Edits to a nanobody modelled against a bacterial PIN family toxin

The target was a putative toxin component of a bacterial toxin-antitoxin system, from the PIN family, or possibly one domain of it.

Target sequence: MKIVLDSNIIIAAFSTRGMCSAVFELSVEKYEVLISTQILGEVTKNLEKKFKMPDRNIRQIVDYLKEFCILSEYTRIPESVSRDKDDDGIISLAYHNAAKFIVTGDKDLLMIKKYKAVQIVTPREFWETAKKDKSL

Starting nanobody, numbered sequentially along the chain: EVQLVESGGGLVQAGGSLRLSCAASGFVVFLEEMTWYRQAPGKEREWVAAIQFGSDPQYADSVKGRFTISRDNSKNTVYLQMNSLKPEDTAVYYCNVDKPGPDGSSVDYWGQGTQVTVSS

Modelled complex:
Amino acid sequence: MKIVLDSNIIIAAFSTRGMCSAVFELSVEKYEVLISTQILGEVTKNLEKKFKMPDRNIRQIVDYLKEFCILSEYTRIPESVSRDKDDDGIISLAYHNAAKFIVTGDKDLLMIKKYKAVQIVTPREFWETAKKDKSL
Amino acid sequence: EVQLVESGGGLVQAGGSLRLSCAASGFVVFLEEMTWYRQAPGKEREWVAAIQFGSDPQYADSVKGRFTISRDNSKNTVYLQMNSLKPEDTAVYYCNVDKPGPDGSSVDYWGQGTQVTVSS
């Protein structure tokens, strides 16, 4: 199963301990995590500027993401479904590559709920769904 | 399901070397602090070494310069390379992770341990 983790989920996974780190771990072990150059750029920028993370640590994160996630291309969707053009890019990545879920905390994305077969969910909703999949 | 499986222990003469492995499943070793502990008969469990993303590896004073902790992300495995072994290093060696659950609570997970015996 293919999924997209929003940049903020990845940033939170490496900058805090909690739900996003658990979701990231589950995702890379159990699913195919799709990323784009846009997502990598946002992760790098925010870790450097907001979290003041040392460059060597950011490089280790980027190297890990490139090795254990799937760097994917996409064509932009024709509709403008979100107020933020970056949000349309994430939807386009997920739709073009037949991802089942976009995992995000972004309220603008979450208000959409669904774009065709792509479901847009919170980290907690995704965690609960994945825990019930295959019933432990 | 979190699992930790240690291997690589055995009998070795003083001055020799061993490499322990801790194969992990149910979580990602790169994201977590991974720790080696040891326990000799009749003694308390002793912290040995730790590896965590973003920090240099840490070692107990008794093993600095002789032991090296490392990880292989492709195998989701942590190693303890033990050189210049002494009889005092004789113990059961345990791998440990203390990871947060989704609610933020901390949970300790332990392997079953691997015996290291250093003969004089």

The structures and all effects on binding described here were computed, and none was measured.

The first round changed the binder's Gly26 to Ile and Val28 to Asp, both in CDR1. The Gly26 backbone had been hydrogen-bonded to the target's Glu29, while Val28 lay against Glu25 and Tyr64. The variant was a far poorer predicted binder than the starting design, which remained the incumbent. It could not be placed reliably on the target, but a new carboxylate near two target glutamates was a plausible source of repulsion.

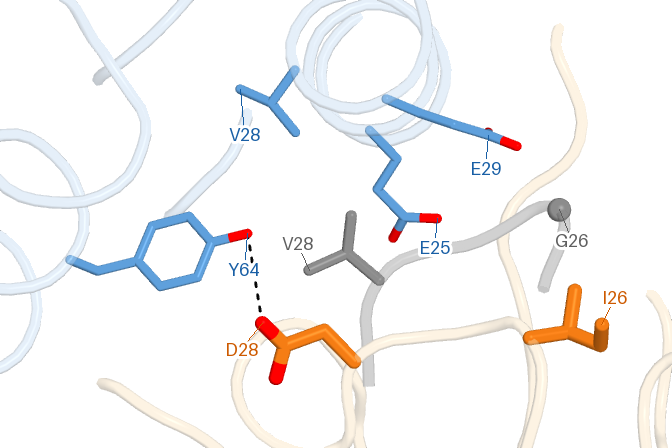
Gly26 to Ile and Val28 to Asp near the target's Glu25, Val28, Glu29 and Tyr64, with old side chains gray, new ones orange and target residues blue. Here and below, any dashes link polar atoms that lie close in one sampled model; the discussion ignores those that don't recur across predictions.

The second round changed Pro100 to Gly in CDR3, where the proline had rested on the target's Arg17. Predicted affinity increased greatly, and the variant became the incumbent. The glycine hardly reached Arg17, but contacts shifted elsewhere. The backbones of the binder's Val28 and Gly54 formed hydrogen bonds to Glu25 and Asn57, Phe53 left Asn57 and Gln60 for Phe14, and Gly26 lost its bond to Glu29. Removing the rigid proline probably let the whole binder settle differently.

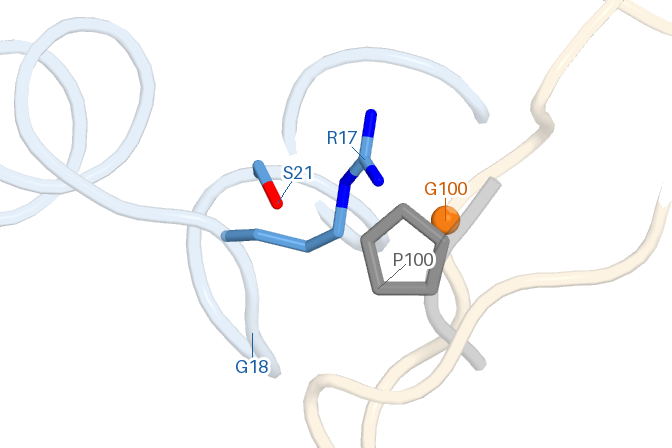
Pro100 to Gly beside the target's Arg17, Gly18 and Ser21.

In the third round, CDR3 received Pro102 to Asn and Gly104 to Tyr. Pro102 had packed against the target's Met19, Ala22 and Trp127 and shared a backbone hydrogen bond with Met19, whereas Gly104 only grazed Arg17 and Gly18. The pair came out far behind in the prediction and was discarded. No dependable pose emerged. A polar amide may have suited the nonpolar patch poorly, or the tyrosine may have crowded the loop.

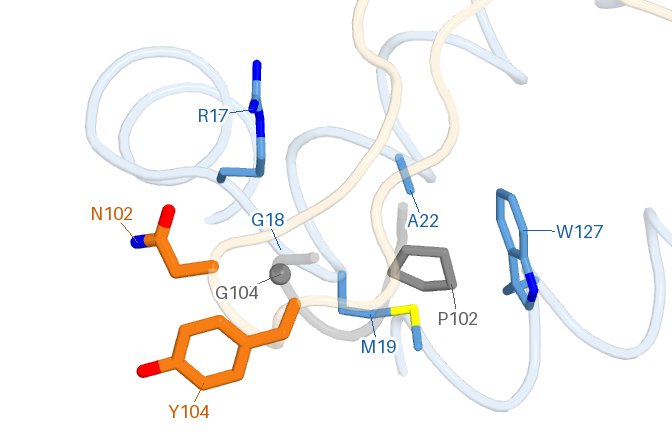
Pro102 to Asn and Gly104 to Tyr, laid onto the earlier pose, with the target's Arg17, Gly18, Met19, Ala22 and Trp127.

The fourth round combined Asp56 to Arg in CDR2 with Gly104 to Gln. The aspartate had formed a salt bridge with the target's Arg56, and the glycine sat at the fringe of Arg17 and Gly18. Predicted affinity decreased, so the incumbent stayed. Gln104 hydrogen-bonded to the Arg17 backbone, but the binder's new arginine found no lasting partner and Gly54 lost its bond to Asn57. Replacing an ion pair with two like charges was the likelier cause.

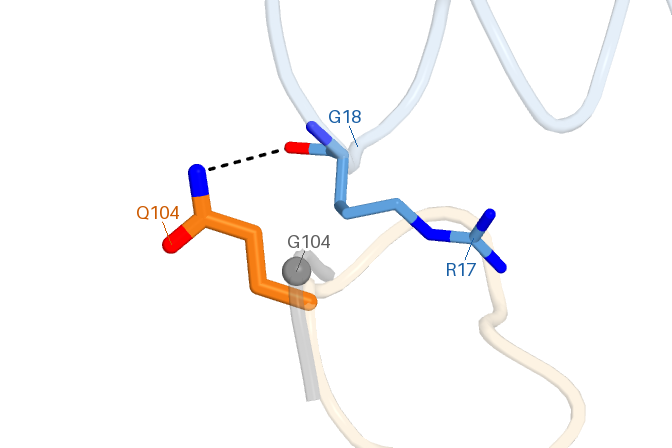
Gly104 to Gln beside the target's Arg17 and Gly18.

Phe30 to Trp in CDR1 and Pro102 to Leu made up the fifth round. Phe30 had been lodged among the target's Phe14, Gln60, Ile61 and Tyr64, and Pro102 against Met19, Ala22 and Trp127. These edits were predicted to destabilize the complex severely and were dropped. The binder's position was left uncertain. Since both replacements were hydrophobic, the trouble may have been shape, whether the larger indole or the loss of proline's backbone constraint.

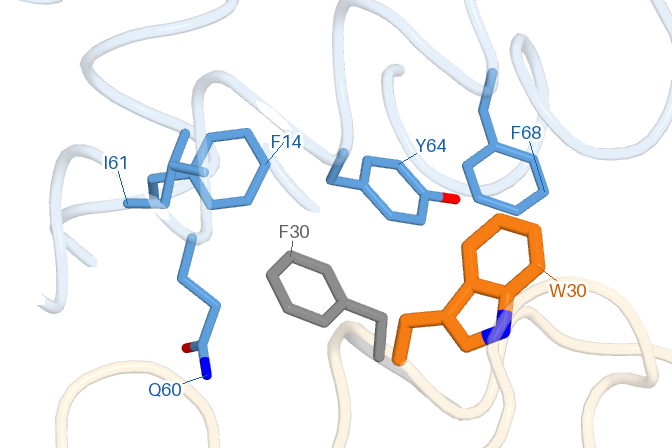
Phe30 to Trp, laid onto the earlier pose, among the target's Phe14, Gln60, Ile61, Tyr64 and Phe68.

The sixth round changed Glu32 to Asn in CDR1 and Gly101 to Leu in CDR3. Glu32 had paired with the target's Arg17 but also pressed against the like-charged Glu25, while Gly101 skimmed Gly18 and Ala22. The result was a better predicted binder, and both edits were carried forward. Asn32 hydrogen-bonded to Glu25, the binder's Ser106 gained a hydrogen bond to Arg17, and Leu101 made only slight contact with Gly18. Turning a repulsion into a hydrogen bond plausibly outweighed the lost salt bridge, although the leucine's share could not be separated.

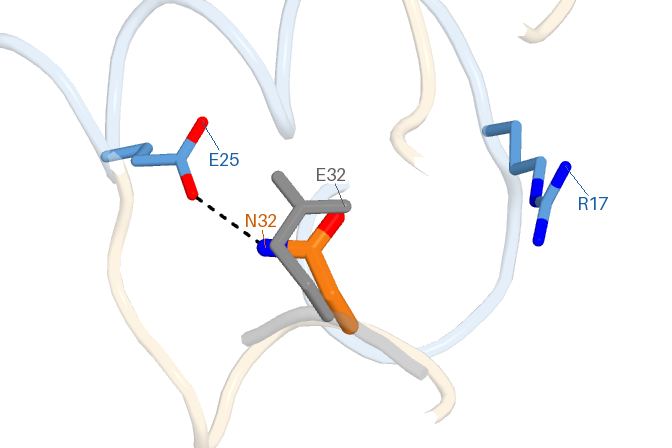
Glu32 to Asn with the target's Arg17 and Glu25.

The seventh round tested Phe30 to Ile with Gly54 to Ile. The phenyl ring had touched the target's Phe14, Gln60, Ile61 and Tyr64, and the glycine backbone in CDR2 had bonded to Asn57. Predicted affinity fell steeply, and neither edit was kept. Ile30 retained only Tyr64, and Ile54 brushed Phe14 and Asn57 without the hydrogen bond. The shorter side chain probably underfilled the site at 30, while branching at 54 may have hindered the backbone's approach.

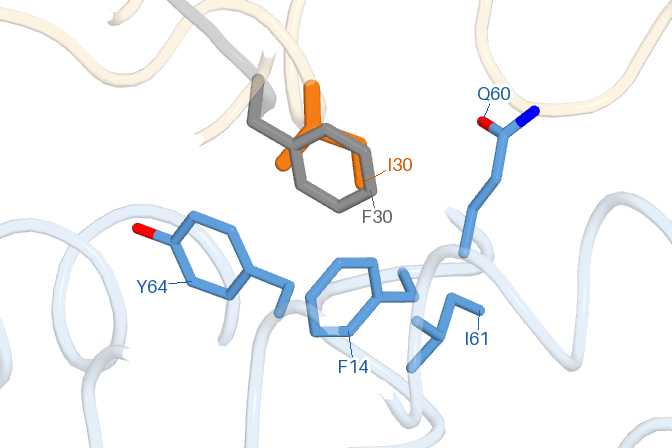
Phe30 to Ile among the target's Phe14, Gln60, Ile61 and Tyr64.

In the eighth round, Asp98 to Gly and Ser106 to Tyr altered two CDR3 partners of the target's Arg17. Asp98 had supplied a salt bridge and a backbone hydrogen bond, and Ser106 another hydrogen bond. The variant finished far behind the incumbent in the prediction and was set aside. Without a trustworthy pose the cause was unclear, though added flexibility at 98 or bulk at 106 could have disturbed the loop around the arginine.

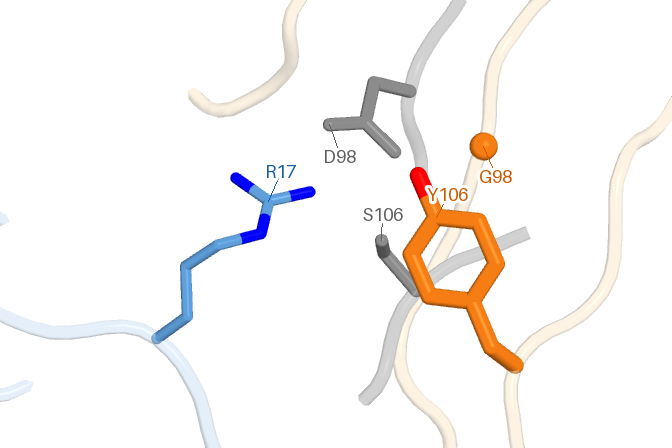
Asp98 to Gly and Ser106 to Tyr around the target's Arg17.

The ninth round changed Gly100 to Lys and Ser106 to Gly. Gly100 had lain just within reach of the target's Arg17, to which Ser106 was hydrogen-bonded. Together the edits were expected to hurt badly, and the incumbent stood. Neither new residue held a contact. The binder's Leu31 gained a backbone bond to Arg17, but Asp98 and Gly54 lost their backbone bonds and Phe53 slid from Phe14 to Asn57. A long cationic side chain near Arg17 may have unsettled the pose, compounded by the missing hydroxyl.

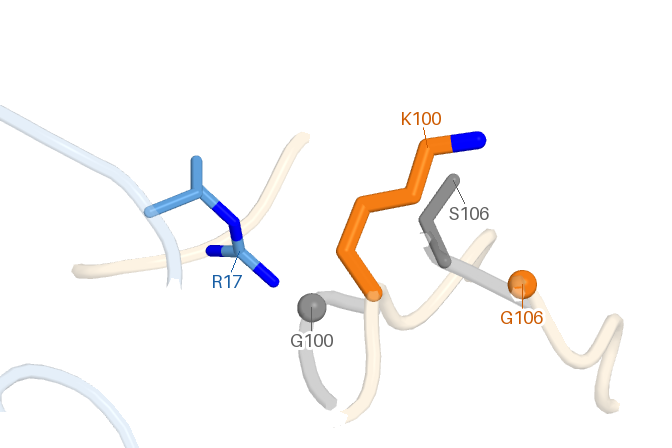
Gly100 to Lys and Ser106 to Gly near the target's Arg17.

The tenth round paired Gly26 to Arg with Phe30 to Trp. Gly26 had only marginal contact with the target's Glu29, and Phe30 still sat among Phe14, Gln60, Ile61 and Tyr64. This was a much poorer predicted binder and was not retained. Trp30 reached the same four residues, and Arg26 bonded to Glu29 through its backbone. However, the binder's Val28 left Glu29, Phe53 moved from Phe14 to Asn57 and Gln60, and Gly54 released Asn57. Either larger side chain may have pushed the binder out of register.

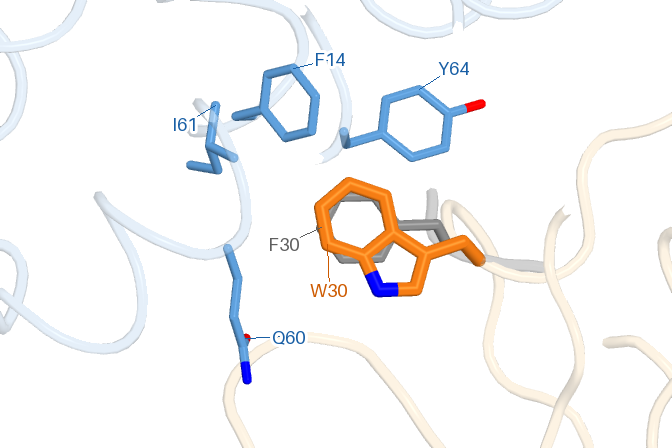
Phe30 to Trp among the target's Phe14, Gln60, Ile61 and Tyr64.

For the eleventh round, the binder's Val28 to Asn accompanied Asp98 to Glu. The valine had packed against the target's Glu25, Glu29 and Tyr64, with a backbone bond to Glu25, and the aspartate had engaged Arg17. The prediction put the variant behind, leaving the incumbent in place. Asn28 added a hydrogen bond to Tyr64 but lost Glu29. Glu98 kept the backbone bond to Arg17 without the salt bridge, and Ser106 lost its bond there. The new polar contact apparently did not repay these losses.

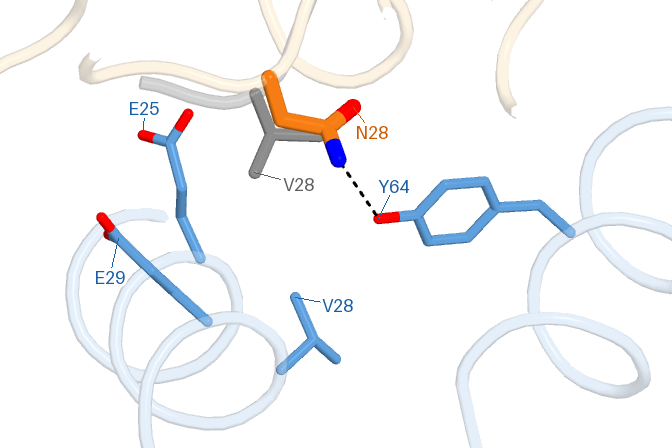
Val28 to Asn beside the target's Glu25, Val28, Glu29 and Tyr64.

The twelfth round introduced Leu31 to Met in CDR1 and Phe53 to Val in CDR2. Leu31 had packed against the target's Phe14, Phe24 and Glu25, and Phe53 against Phe14 and Ile61. The pair was predicted to stabilize the complex and gave the new incumbent. Met31 kept the leucine's partners and added Ala13 and Ser21, while Val53 preserved both of the ring's contacts. The binder's Val28 lost Tyr64, and Asp98 its backbone bond to Arg17. Flexible, unbranched methionine probably filled its pocket more fully, although the smaller valine may also have eased the fit.

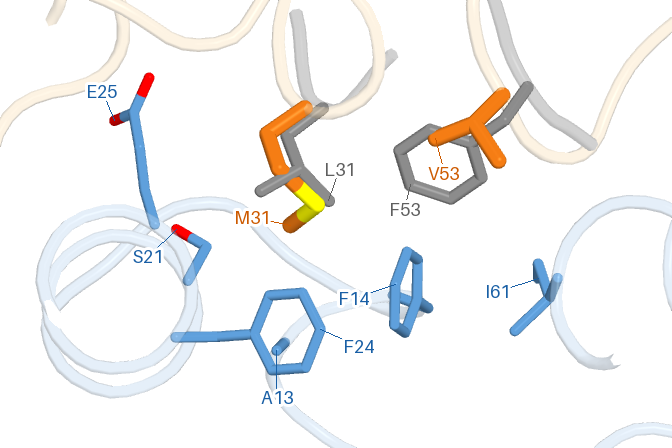
Leu31 to Met and Phe53 to Val with the target's Ala13, Phe14, Ser21, Phe24, Glu25 and Ile61.

In the thirteenth round, Phe27 to Leu in CDR1 joined Ser106 to Pro. Phe27 had lightly touched the target's Glu25 and Glu29, whereas Ser106 both packed against Arg17 and hydrogen-bonded to it. Predicted affinity decreased, and the edits were abandoned. Leu27 gained a backbone bond to Glu29, but Pro106 scarcely met Arg17. The loss of serine's hydrogen bond offered the simplest explanation, though it was not isolated.

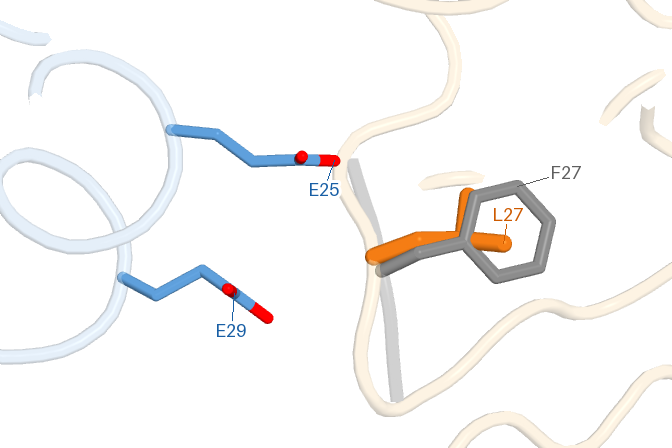
Phe27 to Leu near the target's Glu25 and Glu29.

The fourteenth round made the single edit Asp98 to Lys, at a residue that had been salt-bridged to the target's Arg17. Predicted affinity was essentially unchanged, and the incumbent was kept. Lys98 made no persistent contact with the target. That a charge reversal was tolerated suggested that this salt bridge contributed little, perhaps because it was exposed and the lysine could turn away.

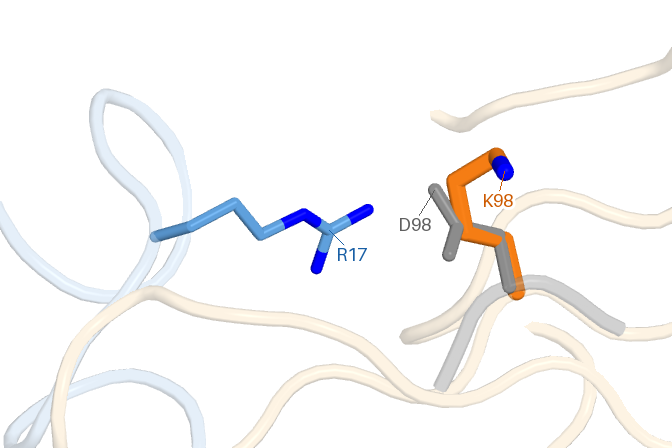
Asp98 to Lys near the target's Arg17.

The fifteenth round changed the binder's Asp56 to Asn and Asp98 to Glu, whose original carboxylates had paired with the target's Arg56 and Arg17, respectively. The variant was a poorer predicted binder and went no further. Glu98 kept its salt bridge and packed against Arg17, while Asn56 made only glancing contact with Arg56. Given the tolerance just seen at 98, the lost charge at 56 was probably responsible.

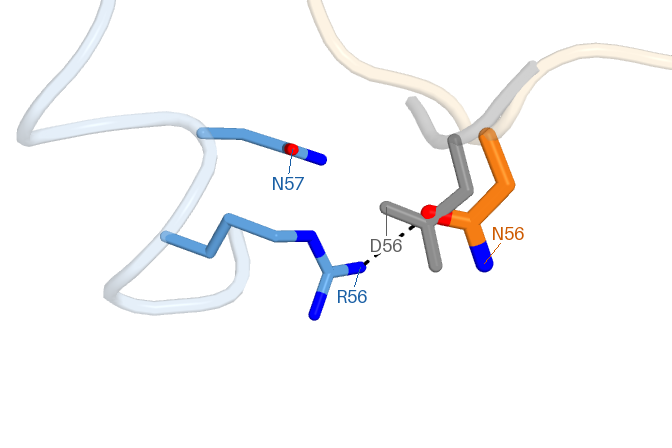
Asp56 to Asn beside the target's Arg56 and Asn57.

The sixteenth round combined Phe27 to Val with Phe30 to Tyr. Phe27 had lain at the edge of the target's Glu25 and Glu29, and Phe30 against Phe14, Gln60, Ile61 and Tyr64. In the prediction the variant fell far behind, and it was rejected. Val27 remained peripheral. Tyr30 still packed against Phe14 and Tyr64, but now met Gln60 and Ile61 through hydrogen bonds to their backbone. Burying a hydroxyl against that helix may have been costly, or Phe27 may have been supporting CDR1 from within.

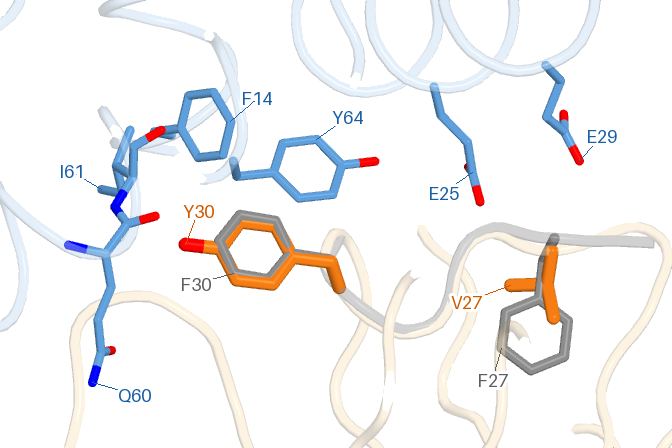
Phe27 to Val and Phe30 to Tyr with the target's Phe14, Glu25, Glu29, Gln60, Ile61 and Tyr64.

The best design overall came from the twelfth round and carried Leu31 to Met, Glu32 to Asn, Phe53 to Val, Pro100 to Gly and Gly101 to Leu. It was a far better predicted binder than the starting nanobody, with a confidently modelled interface.

Final sequence: EVQLVESGGGLVQAGGSLRLSCAASGFVVFMNEMTWYRQAPGKEREWVAAIQVGSDPQYADSVKGRFTISRDNSKNTVYLQMNSLKPEDTAVYYCNVDKGLPDGSSVDYWGQGTQVTVSS

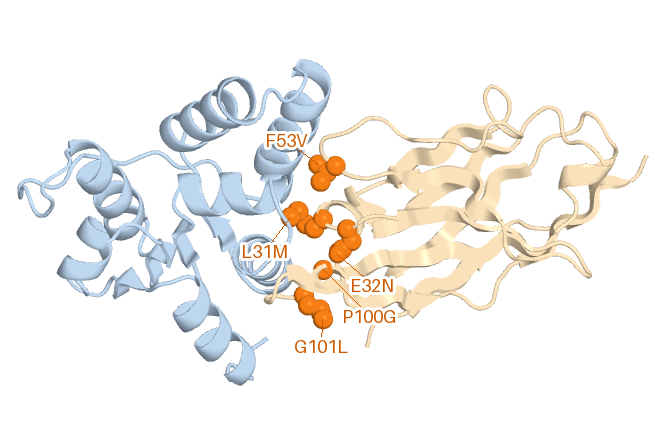
The final complex, with the target pale blue, the binder pale orange and side chains that differ from the start as orange spheres.

Taken together, the predictions favored close nonpolar packing on the target's helices. The binder's Phe30 occupied the site between Phe14, Gln60, Ile61 and Tyr64, Met31 reached Ala13, Phe14, Ser21 and Phe24, and valine sufficed at 53 against Phe14 and Ile61. Pro102 covered Met19, Ala22 and Trp127, while framework Asn73 rested on Tyr64 and Phe68. Near the target's Glu25 and Glu29, the predictions preferred uncharged binder residues, valine at 28 and asparagine at 32. They also favored aspartate at 56 opposite the target's Arg56, serine at 106 beside Arg17, and glycines at 54 and 100, whereas the charge at 98 seemed dispensable. What they disfavored was acid near the target's glutamates, proline at 100, loss of the negative charge at 56, and replacement of Phe30, Pro102 or Ser106. Of these preferences, only those at 98 and 100 were tested by single edits, and the rest were inferred from pairs.